Interviewer: What chemical problem does this site pose?

Designer: The target, a zinc finger domain-containing protein of the bacterial type IA DNA topoisomerase family, presents aromatic rings among lysines and arginines. A binder must cover greasy surface while accommodating positive charge. All structures and binding effects here come from computation, not measurement.

Interviewer: The target sequence is: MTETCDKCGGPMKVKRGRFGKFLACANYPQCKSVKPLTTGVACPEPGCTGQLTSRRTKRGKAFYSCSRYPDCKYAIWNKPVKQKCDGCGAPFLVEKYTKAKGAHLACPKCKWEPPKAGEAKP

The starting nanobody, our first incumbent, is: QVQLVESGGGLVRPGGSLRLSCAASGSTSDIIIAGWYRQAPGKQRELVARIAHEPLEEYADSVKGRFTISRDNAKNAVYLQMNSLKPEDTAVYYCNAIELRGYAIEYWGQGTQVTVSS

Co-folded model of the target and the binder:
């Protein structure tokens, strides 16, 4: 990921914070600009050129929204993963957790779930 | 500043229906995720349903097939149609919204009581 700081024109760097990764200006502390980290997953809205970005509310709730906001207002609450849905052809799956299944992937559209064939289980 | 006000709660017999409404007021047009949560006495607040920009919807397993979330962006309103109500649906229901305008702010309503009882 290559990003340019909107405030000072310098490069952005990936940093880790309490609630995950984000982009911060390399000219810190002189420039304290930060941006959400893109997920690498293309926004699914027809004709949209944006990517889904990781965001948090002030109180720490995670969600994912299009980098072209406000021109594109697509948003979702689960982390997108760059893997096509075999059920309906959707361009990405999302990470979910339930007590019954533990961590798993599911299609946000048709709810298809990939098999657990990649698991090294007994 | 956004204010969320719920209405439509009340007492209903098992098998009955209620429709909850949540009105958002204030100077904003950019609610990107809205939803309904509930809290029964002695329990943690839990997600019931939520809806995003495109009508992307999620429901708790316990309410799938019985509850329907919807929104009306022109009215800044979110609705929860609750059918086939059960005593275990008894709770205070809270409207929730995430507004995005440079940074993200989460808002909560005051809650509306839903009681399902014989």
């Amino acid at each position: 990921m290559t990003e340019t700081c909107d405030k000072c024109g310098g490069p952005m760097k990936v940093k880790r914070g309490r609630f995950g990764k984000f982009l911060a200006c390399a000219n810190y502390p002189q420039c304290k600009s930060v941006k959400p980290l893109t997920t690498g997953v293309a926004c699914p809205e027809p004709g949209c050129t944006g990517q889904l970005t990781s965001r948090r509310t002030k109180r720490g709730k995670a969600f994912y929204s299009c980098s072209r906001y406000p021109d594109c207002k697509y948003a979702i609450w689960n982390k997108p993963v760059k893997q096509k849905c075999d059920g309906c052809g959707a361009p990405f799956l999302v990470e979910k957790y339930t007590k019954a299944k533990g961590a798993h992937l599911a299609c946000p559209k048709c709810k298809w779930e990939p098999p657990k064939a990649g698991e090294a289980k007994p | 500043q956004v204010q969320l006000v719920e209405s439509g709660g009340g007492l209903v017999r098992p098998g009955g229906s209620l429709r909850l409404s949540c009105a958002a007021s204030g100077s904003t047009s950019d609610i990107i995720i809205a939803g309904w949560y509930r809290q029964a006495p002695g329990k943690q607040r839990e997600l019931v349903a939520r809806i995003a920009h495109e009508p992307l919807e999620e429901y708790a397993d316990s309410v799938k097939g019985r509850f329907t979330i919807s929104r009306d962006n022109a009215k800044n309103a979110v609705y929860l149609q609750m059918n086939s109500l059960k005593p275990e649906d008894t709770a205070v229901y809270y409207c929730n919204a995430i507004e995005l305008r440079g940074y993200a702010i989460e808002y909560w309503g005051q809650g509306t009581q839903v009681t399902v009882s014989s």

Numbering runs sequentially along each chain, not by an antibody scheme. Should the binder substitutions L56G and R101K go into affinity maturation?

Designer: No; they seem to undermine predicted binding severely. The binder's Leu56, in CDR2, rests against target Ile76, while Arg101 in CDR3 only grazes target Tyr69. The variant has no reliable pose, perhaps because glycine removes that nonpolar contact.

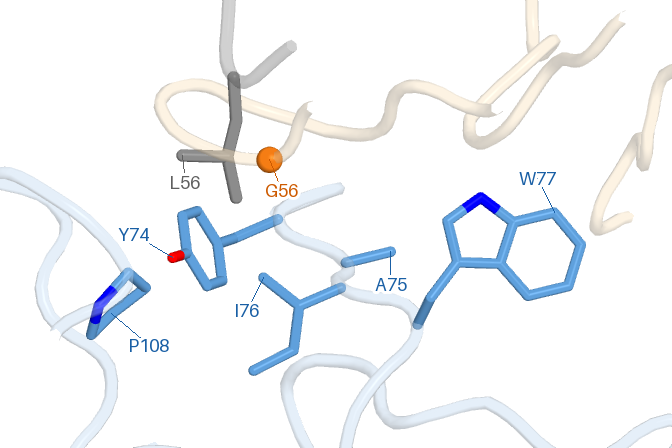
L56G near target Tyr74, Ile76 and Pro108, with the old side chain gray, the new orange and target residues blue. Each close-up shows one of several predicted models, with close polar atoms joined by dashes; the text follows the consensus of the predictions, so the two can differ.

Interviewer: Are S29A, I51V and L100Y harmful or helpful to the complex?

Designer: Very harmful, by prediction, with no dependable pose. Binder Ser29 (CDR1) and Ile51 (CDR2) are peripheral, but Leu100 (CDR3) lies against target Arg55 and Tyr69, hydrogen-bonding to the latter through its backbone. Tyrosine may fit poorly there.

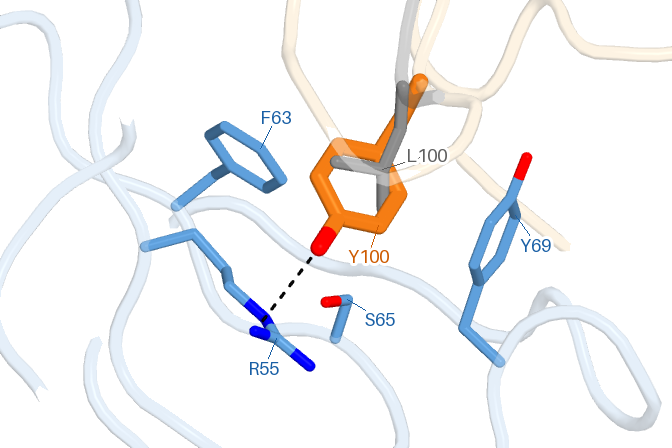
L100Y beside target Arg55, Phe63 and Tyr69.

Interviewer: How do E58L and L100G affect affinity?

Designer: Predicted affinity decreases sharply. Binder Glu58, in CDR2, hydrogen-bonds to target Trp77 and pairs with target Lys96. Leucine can do neither, and glycine strips away the Leu100 side chain. Either could explain why no convincing complex emerges.

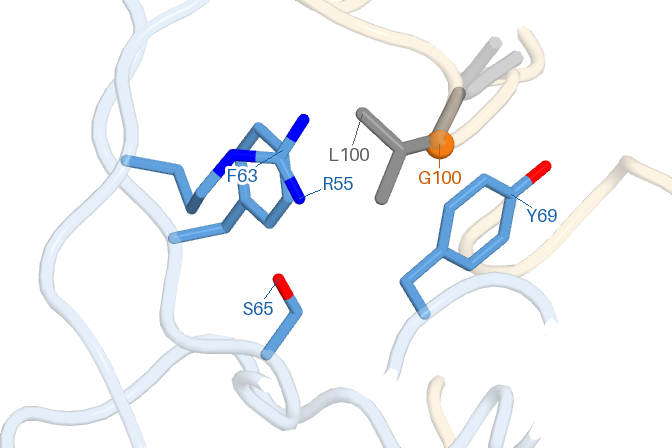
L100G beside target Arg55, Phe63 and Tyr69.

Interviewer: What is the expected outcome of A52S and E57T relative to the incumbent?

Designer: Likely improved, so both carry forward. These CDR2 positions start with only glancing contacts. Now binder Ser52 sits against target Trp77, and the backbone of binder Thr57 hydrogen-bonds to target Lys111. The loop may be seated more closely.

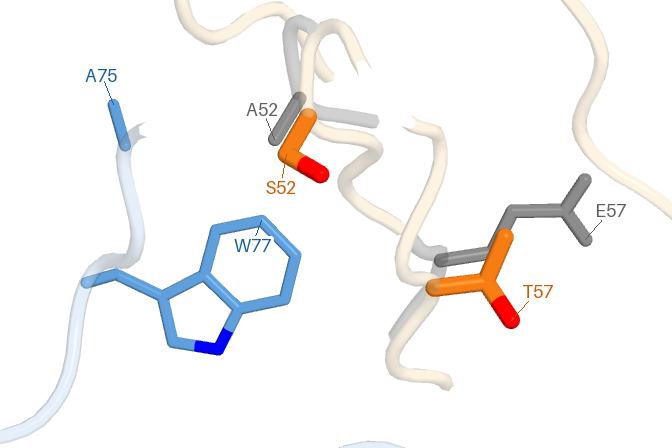
A52S and E57T with target Ala75 and Trp77.

Interviewer: Up, down or flat: binding after S52G, L56M and I98V?

Designer: Far down in the prediction, without a trustworthy pose. In the incumbent, Ser52 meets target Trp77, Leu56 meets target Ile76 and Pro108, and CDR3's Ile98 meets target Thr57 and Phe63. Shrinking or reshaping them together may loosen both loops.

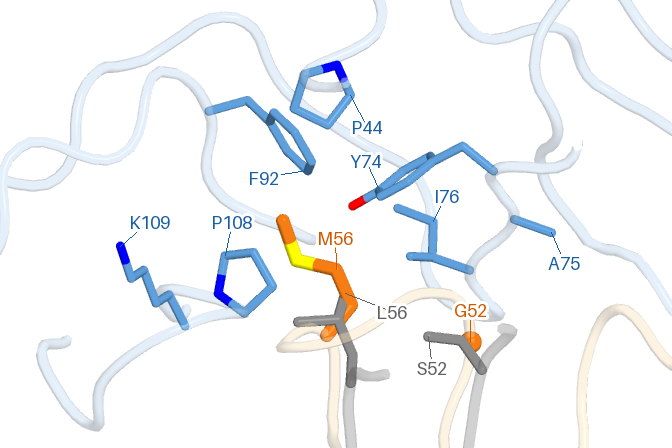
L56M and S52G near target Tyr74, Ile76 and Pro108.

Interviewer: Is the I33F, E54T, R101L variant likely to gain or lose affinity?

Designer: It is predicted to gain, and becomes the incumbent. Binder Phe33, in CDR1, covers target Phe63, Ala75, Ile76 and Trp77 as isoleucine does, possibly more fully. Thr54 in CDR2 stays against target Tyr74 while removing a negative charge near target Glu45. Leu101 makes no lasting contact. Some contacts disappear, including binder Glu58's hydrogen bond to Trp77, and no substitution can take sole credit.

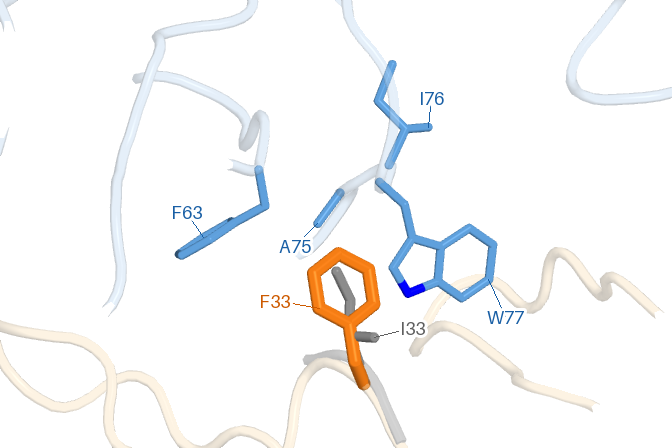
I33F against target Phe63, Ala75, Ile76 and Trp77.

Interviewer: Should L56H and G102D go into affinity maturation?

Designer: No; predicted binding suffers greatly. Binder Leu56 now lies against target Tyr74 and Pro108. Histidine hydrogen-bonds to Tyr74 and trades Pro108 for Ile76, while CDR3 position 102 has no stable contact either way. The contacts don't readily explain so large a drop.

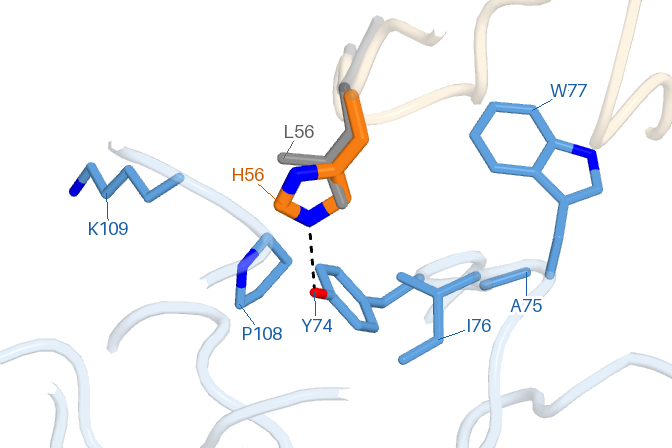
L56H among target Tyr74, Ile76 and Pro108.

Interviewer: Are I32L, F33L and I98L harmful or helpful?

Designer: Neither; the prediction is roughly neutral, and the incumbent stays. Binder Leu33 keeps phenylalanine's partners, position 32 in CDR1 shifts from target Phe63 to Tyr69, Lys73 and Ala75, and Leu98 adds Phe63. Lost hydrogen bonds, from binder Asp30 to target Tyr69 and binder Ala104 to target Lys58, may offset the gains.

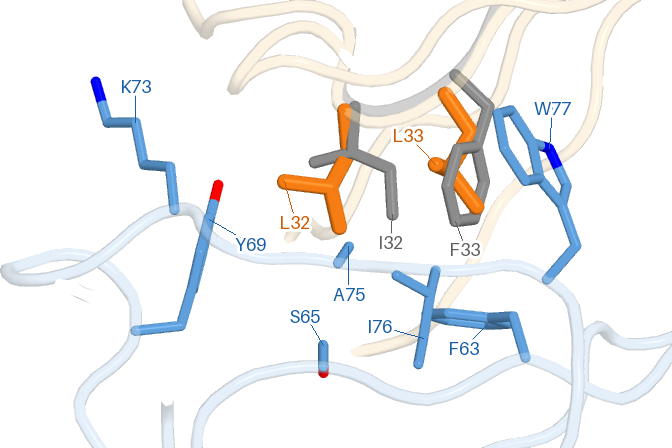
F33L and I32L near target Phe63, Tyr69, Lys73 and Trp77.

Interviewer: What do L56G, I98V and A104V do to affinity?

Designer: Computed affinity falls steeply, and the pose is unresolved. Binder Ala104, in CDR3, touches target Thr57 and Phe63 and pairs backbones with target Lys58. Branched valine might disturb that pairing, but the other substitutions also trim contacting side chains.

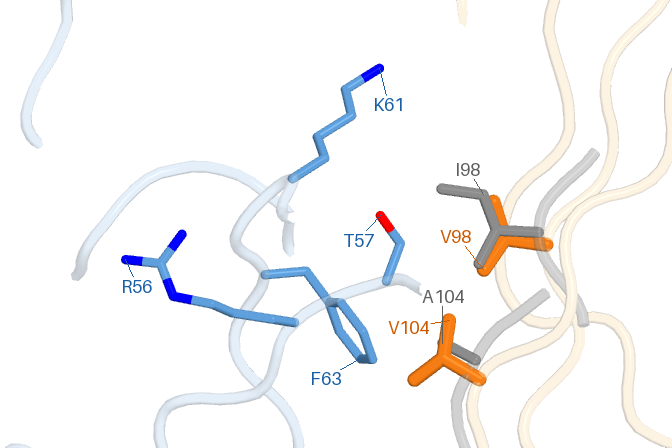
A104V and I98V near target Thr57, Lys61 and Phe63.

Interviewer: How are T57Y, L100F and A104S expected to compare with the incumbent?

Designer: Binding is likely impaired. Binder Tyr57 keeps the backbone bond to target Lys111. Phe100 loses leucine's contact with target Phe63 and its backbone bond to target Tyr69, while Ser104 lets go of target Thr57 and Lys58. Binder Tyr103 reaches target Phe19, apparently without compensating.

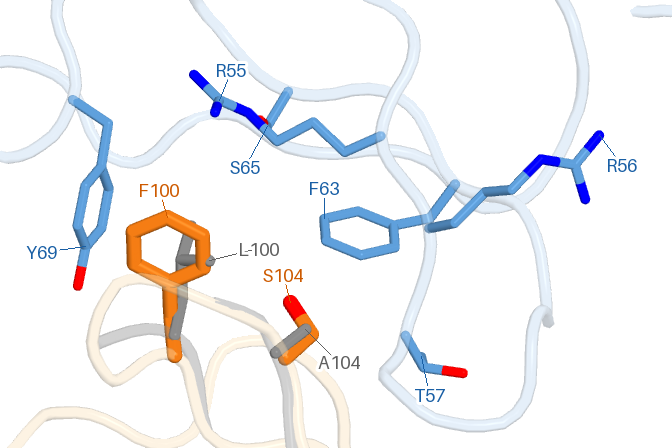
L100F and A104S near target Arg55, Thr57, Phe63 and Tyr69.

Interviewer: R50L with E106P: up, down or flat?

Designer: Well down, as modelled. Binder position 50, in CDR2, still touches target Trp77, but Pro106 in CDR3 forfeits glutamate's salt bridge to target Lys61. Binder Ile98 and Ala104 also lose contacts, suggesting that proline's rigid backbone may distort the loop.

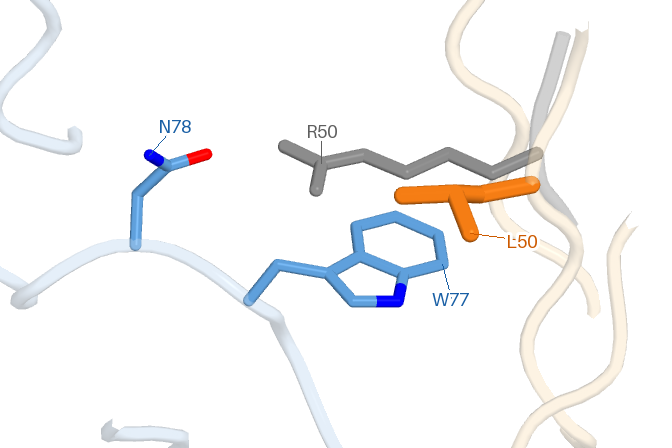
R50L beside target Trp77 and Asn78.

Interviewer: Would I51V and T57R gain or lose affinity?

Designer: They are predicted to lose it. Binder position 51 still only brushes target Trp77, and Arg57 retains the backbone bond to target Lys111. Elsewhere, binder Thr54 leaves target Tyr74 and Ala104 loses its backbone pairing. The substituted residues' own contacts offer no explanation.

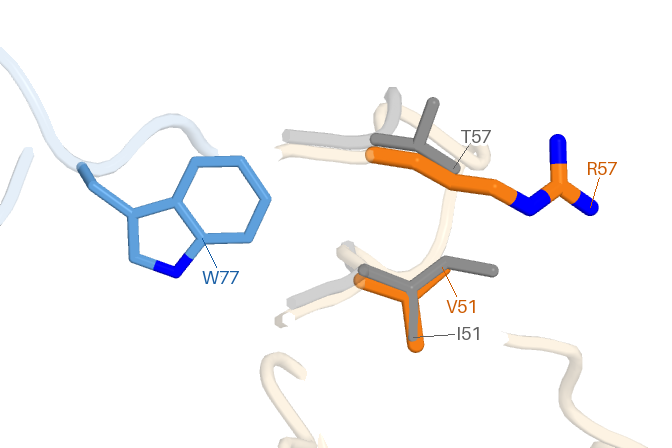
T57R and I51V with target Trp77.

Interviewer: Do F33V, T54P and L100S belong in affinity maturation?

Designer: No; they appear to weaken modelled binding greatly. Binder Pro54 keeps target Tyr74, but Val33 no longer reaches target Phe63, and Ser100 gives up target Arg55, Phe63 and Tyr69. New backbone bonds to target Trp77 seemingly cannot replace that nonpolar coverage.

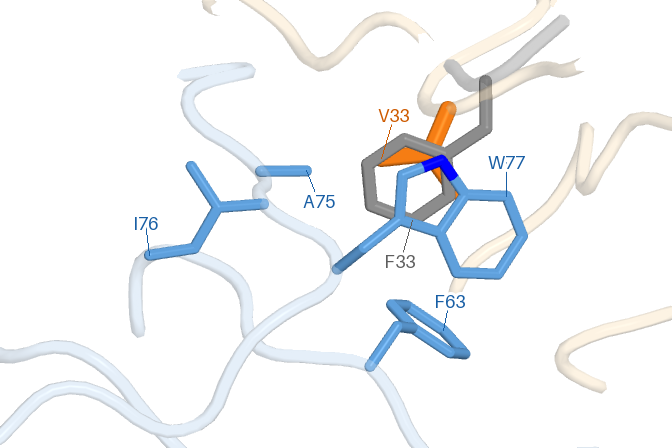
F33V facing target Phe63, Ala75, Ile76 and Trp77.

Interviewer: Do D30N, R50F and E58L harm or help the complex?

Designer: They harm it badly in the prediction. Binder Asn30, in CDR1, keeps aspartate's hydrogen bond to target Tyr69 but loses the salt bridge to target Lys73. Leu58 loses the one to target Lys96, while Phe50 stays on target Trp77. These lysines probably need acidic partners.

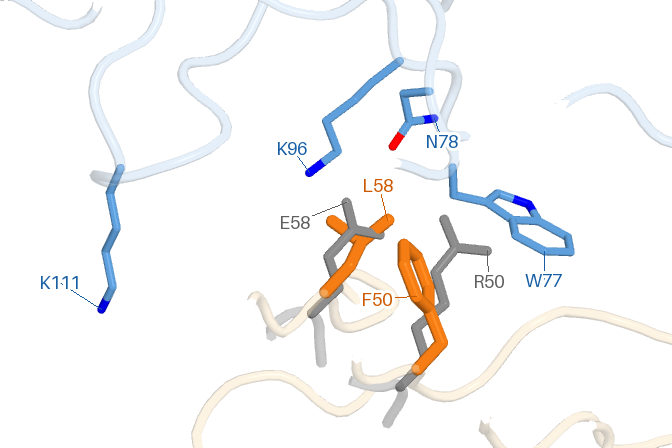
E58L and R50F near target Trp77, Asn78, Lys96 and Lys111.

Interviewer: How does affinity respond to F33I and A104R?

Designer: It is computed to decrease greatly, leaving no credible pose. Isoleucine at binder position 33 is compatible with the starting complex, so suspicion leans toward Arg104, a long cation replacing a small side chain beside target Lys58. Neither is tested alone, though.

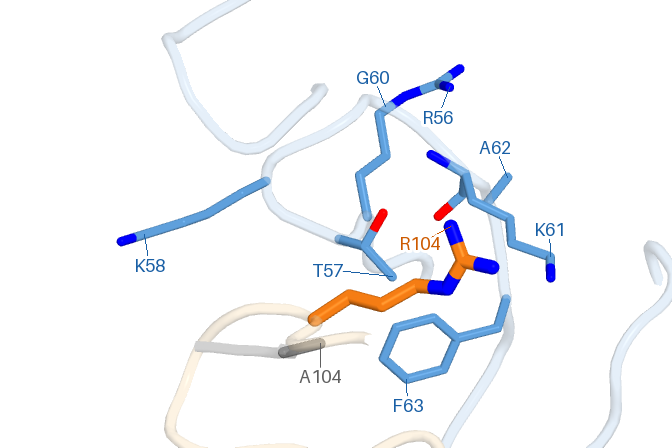
A104R near target Thr57, Lys58, Lys61 and Phe63, with the variant laid onto the earlier design's pose.

Interviewer: What should we expect from F33D, L100Y and Y103Q?

Designer: Severely impaired binding is predicted, with no settled placement. Binder Asp33 would put charge on the nonpolar patch around target Phe63 and Trp77, which is probably costly. Leu100 is replaced too, as is the CDR3 Tyr103 ring that leans on target Lys58.

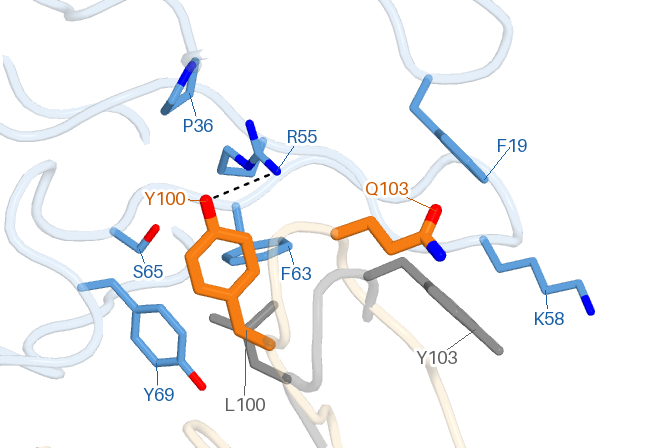
L100Y and Y103Q near target Arg55, Lys58, Phe63 and Tyr69.

Interviewer: Is binding up, down or flat after H53Y, E58D and I98L?

Designer: Up, by prediction, making this the incumbent. Binder Tyr53, in CDR2, keeps histidine's contact with target Lys73. Asp58 holds target Trp77 and Lys96 and adds a salt bridge to target Lys111. Leu98 touches target Phe63 as well as Thr57, and binder Arg50 gains a hydrogen bond to target Asn78. The extra charge pairing plausibly helps, though the substitutions aren't separated.

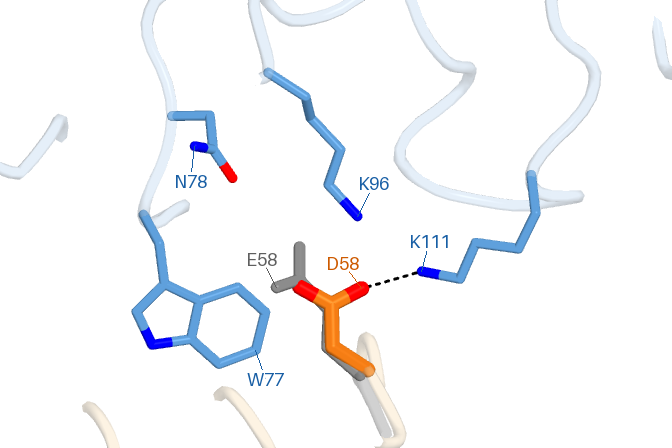
E58D among target Trp77, Asn78, Lys96 and Lys111.

Interviewer: Is the D30F, I32Y variant likely to gain or lose affinity?

Designer: Likely to lose, as computed. Binder Tyr32 spreads beyond target Tyr69 and Lys73, and hydrogen-bonds to the target backbone at Lys73 and Tyr74. But Phe30 sacrifices aspartate's hydrogen bond and salt bridge, and binder Ala104's backbone pairing goes. Those losses may outweigh the broader contact.

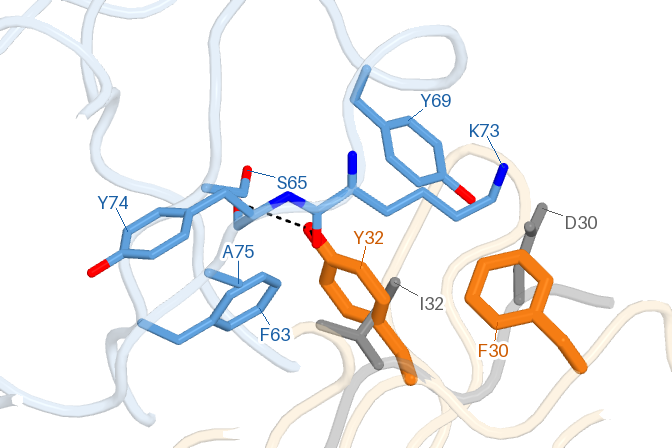
I32Y and D30F near target Tyr69, Lys73 and Tyr74.

Interviewer: Should F33K, Y103G and E106Y go into affinity maturation?

Designer: No; predicted binding collapses, and no pose is reliable. Binder Lys33 would bring charge to the nonpolar patch, Gly103 could loosen a backbone paired with target Lys58, and Tyr106 cannot form the salt bridge to target Lys61. Any of them might contribute.

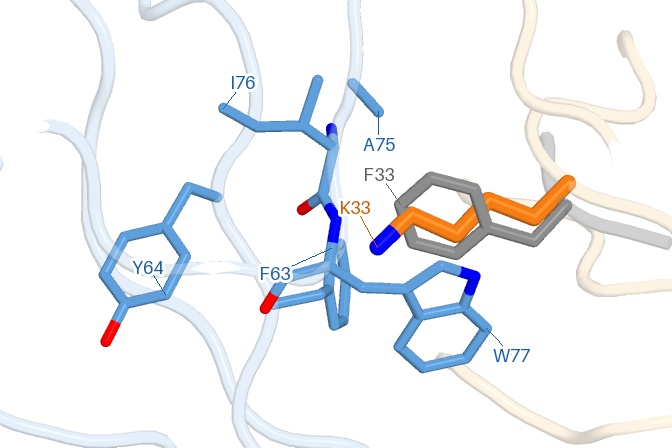
F33K facing target Phe63, Ala75, Ile76 and Trp77.

Interviewer: Which design is best overall?

Designer: The one carrying I33F, A52S, H53Y, E54T, E57T, E58D, I98L and R101L. It is predicted to bind far better than the start, with a confidently modelled interface.

Its sequence is: QVQLVESGGGLVRPGGSLRLSCAASGSTSDIIFAGWYRQAPGKQRELVARISYTPLTDYADSVKGRFTISRDNAKNAVYLQMNSLKPEDTAVYYCNALELLGYAIEYWGQGTQVTVSS

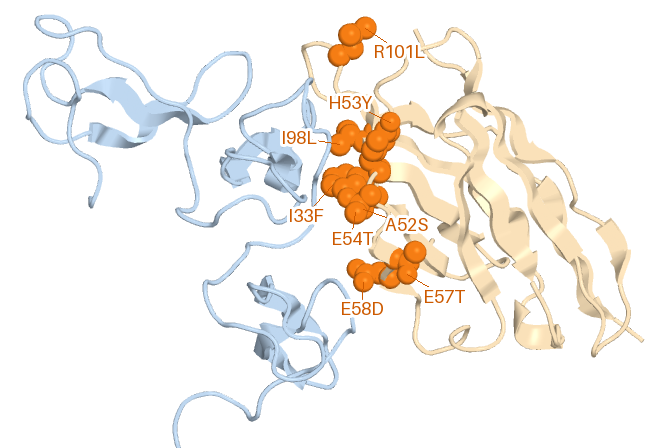
The whole final complex, with the target pale blue, the binder pale orange and side chains that differ from the start as orange spheres.

Interviewer: What does this target want from a binder?

Designer: The predictions favor a nonpolar center flanked by acids. Binder position 33 suits a sizeable hydrophobic side chain over target Phe63, Ala75, Ile76 and Trp77: phenylalanine, or perhaps leucine. Leucines suit binder position 56 against target Tyr74 and Pro108, position 98 against target Thr57 and Phe63, and position 100 against target Arg55, Phe63 and Tyr69.

Around them, binder Asp30 pairs with target Lys73, Asp58 with target Lys96 and Lys111, and Glu106 with target Lys61. The predictions also favor keeping binder Arg50 and Ser52 against target Trp77, and the small Ala104 pairing backbones with target Lys58.

They disfavor neutralizing those acids, putting charge at binder position 33, replacing Leu56 or Leu100, and shortening position 98 to valine. Because the substitutions always come in groups, each preference is an inference.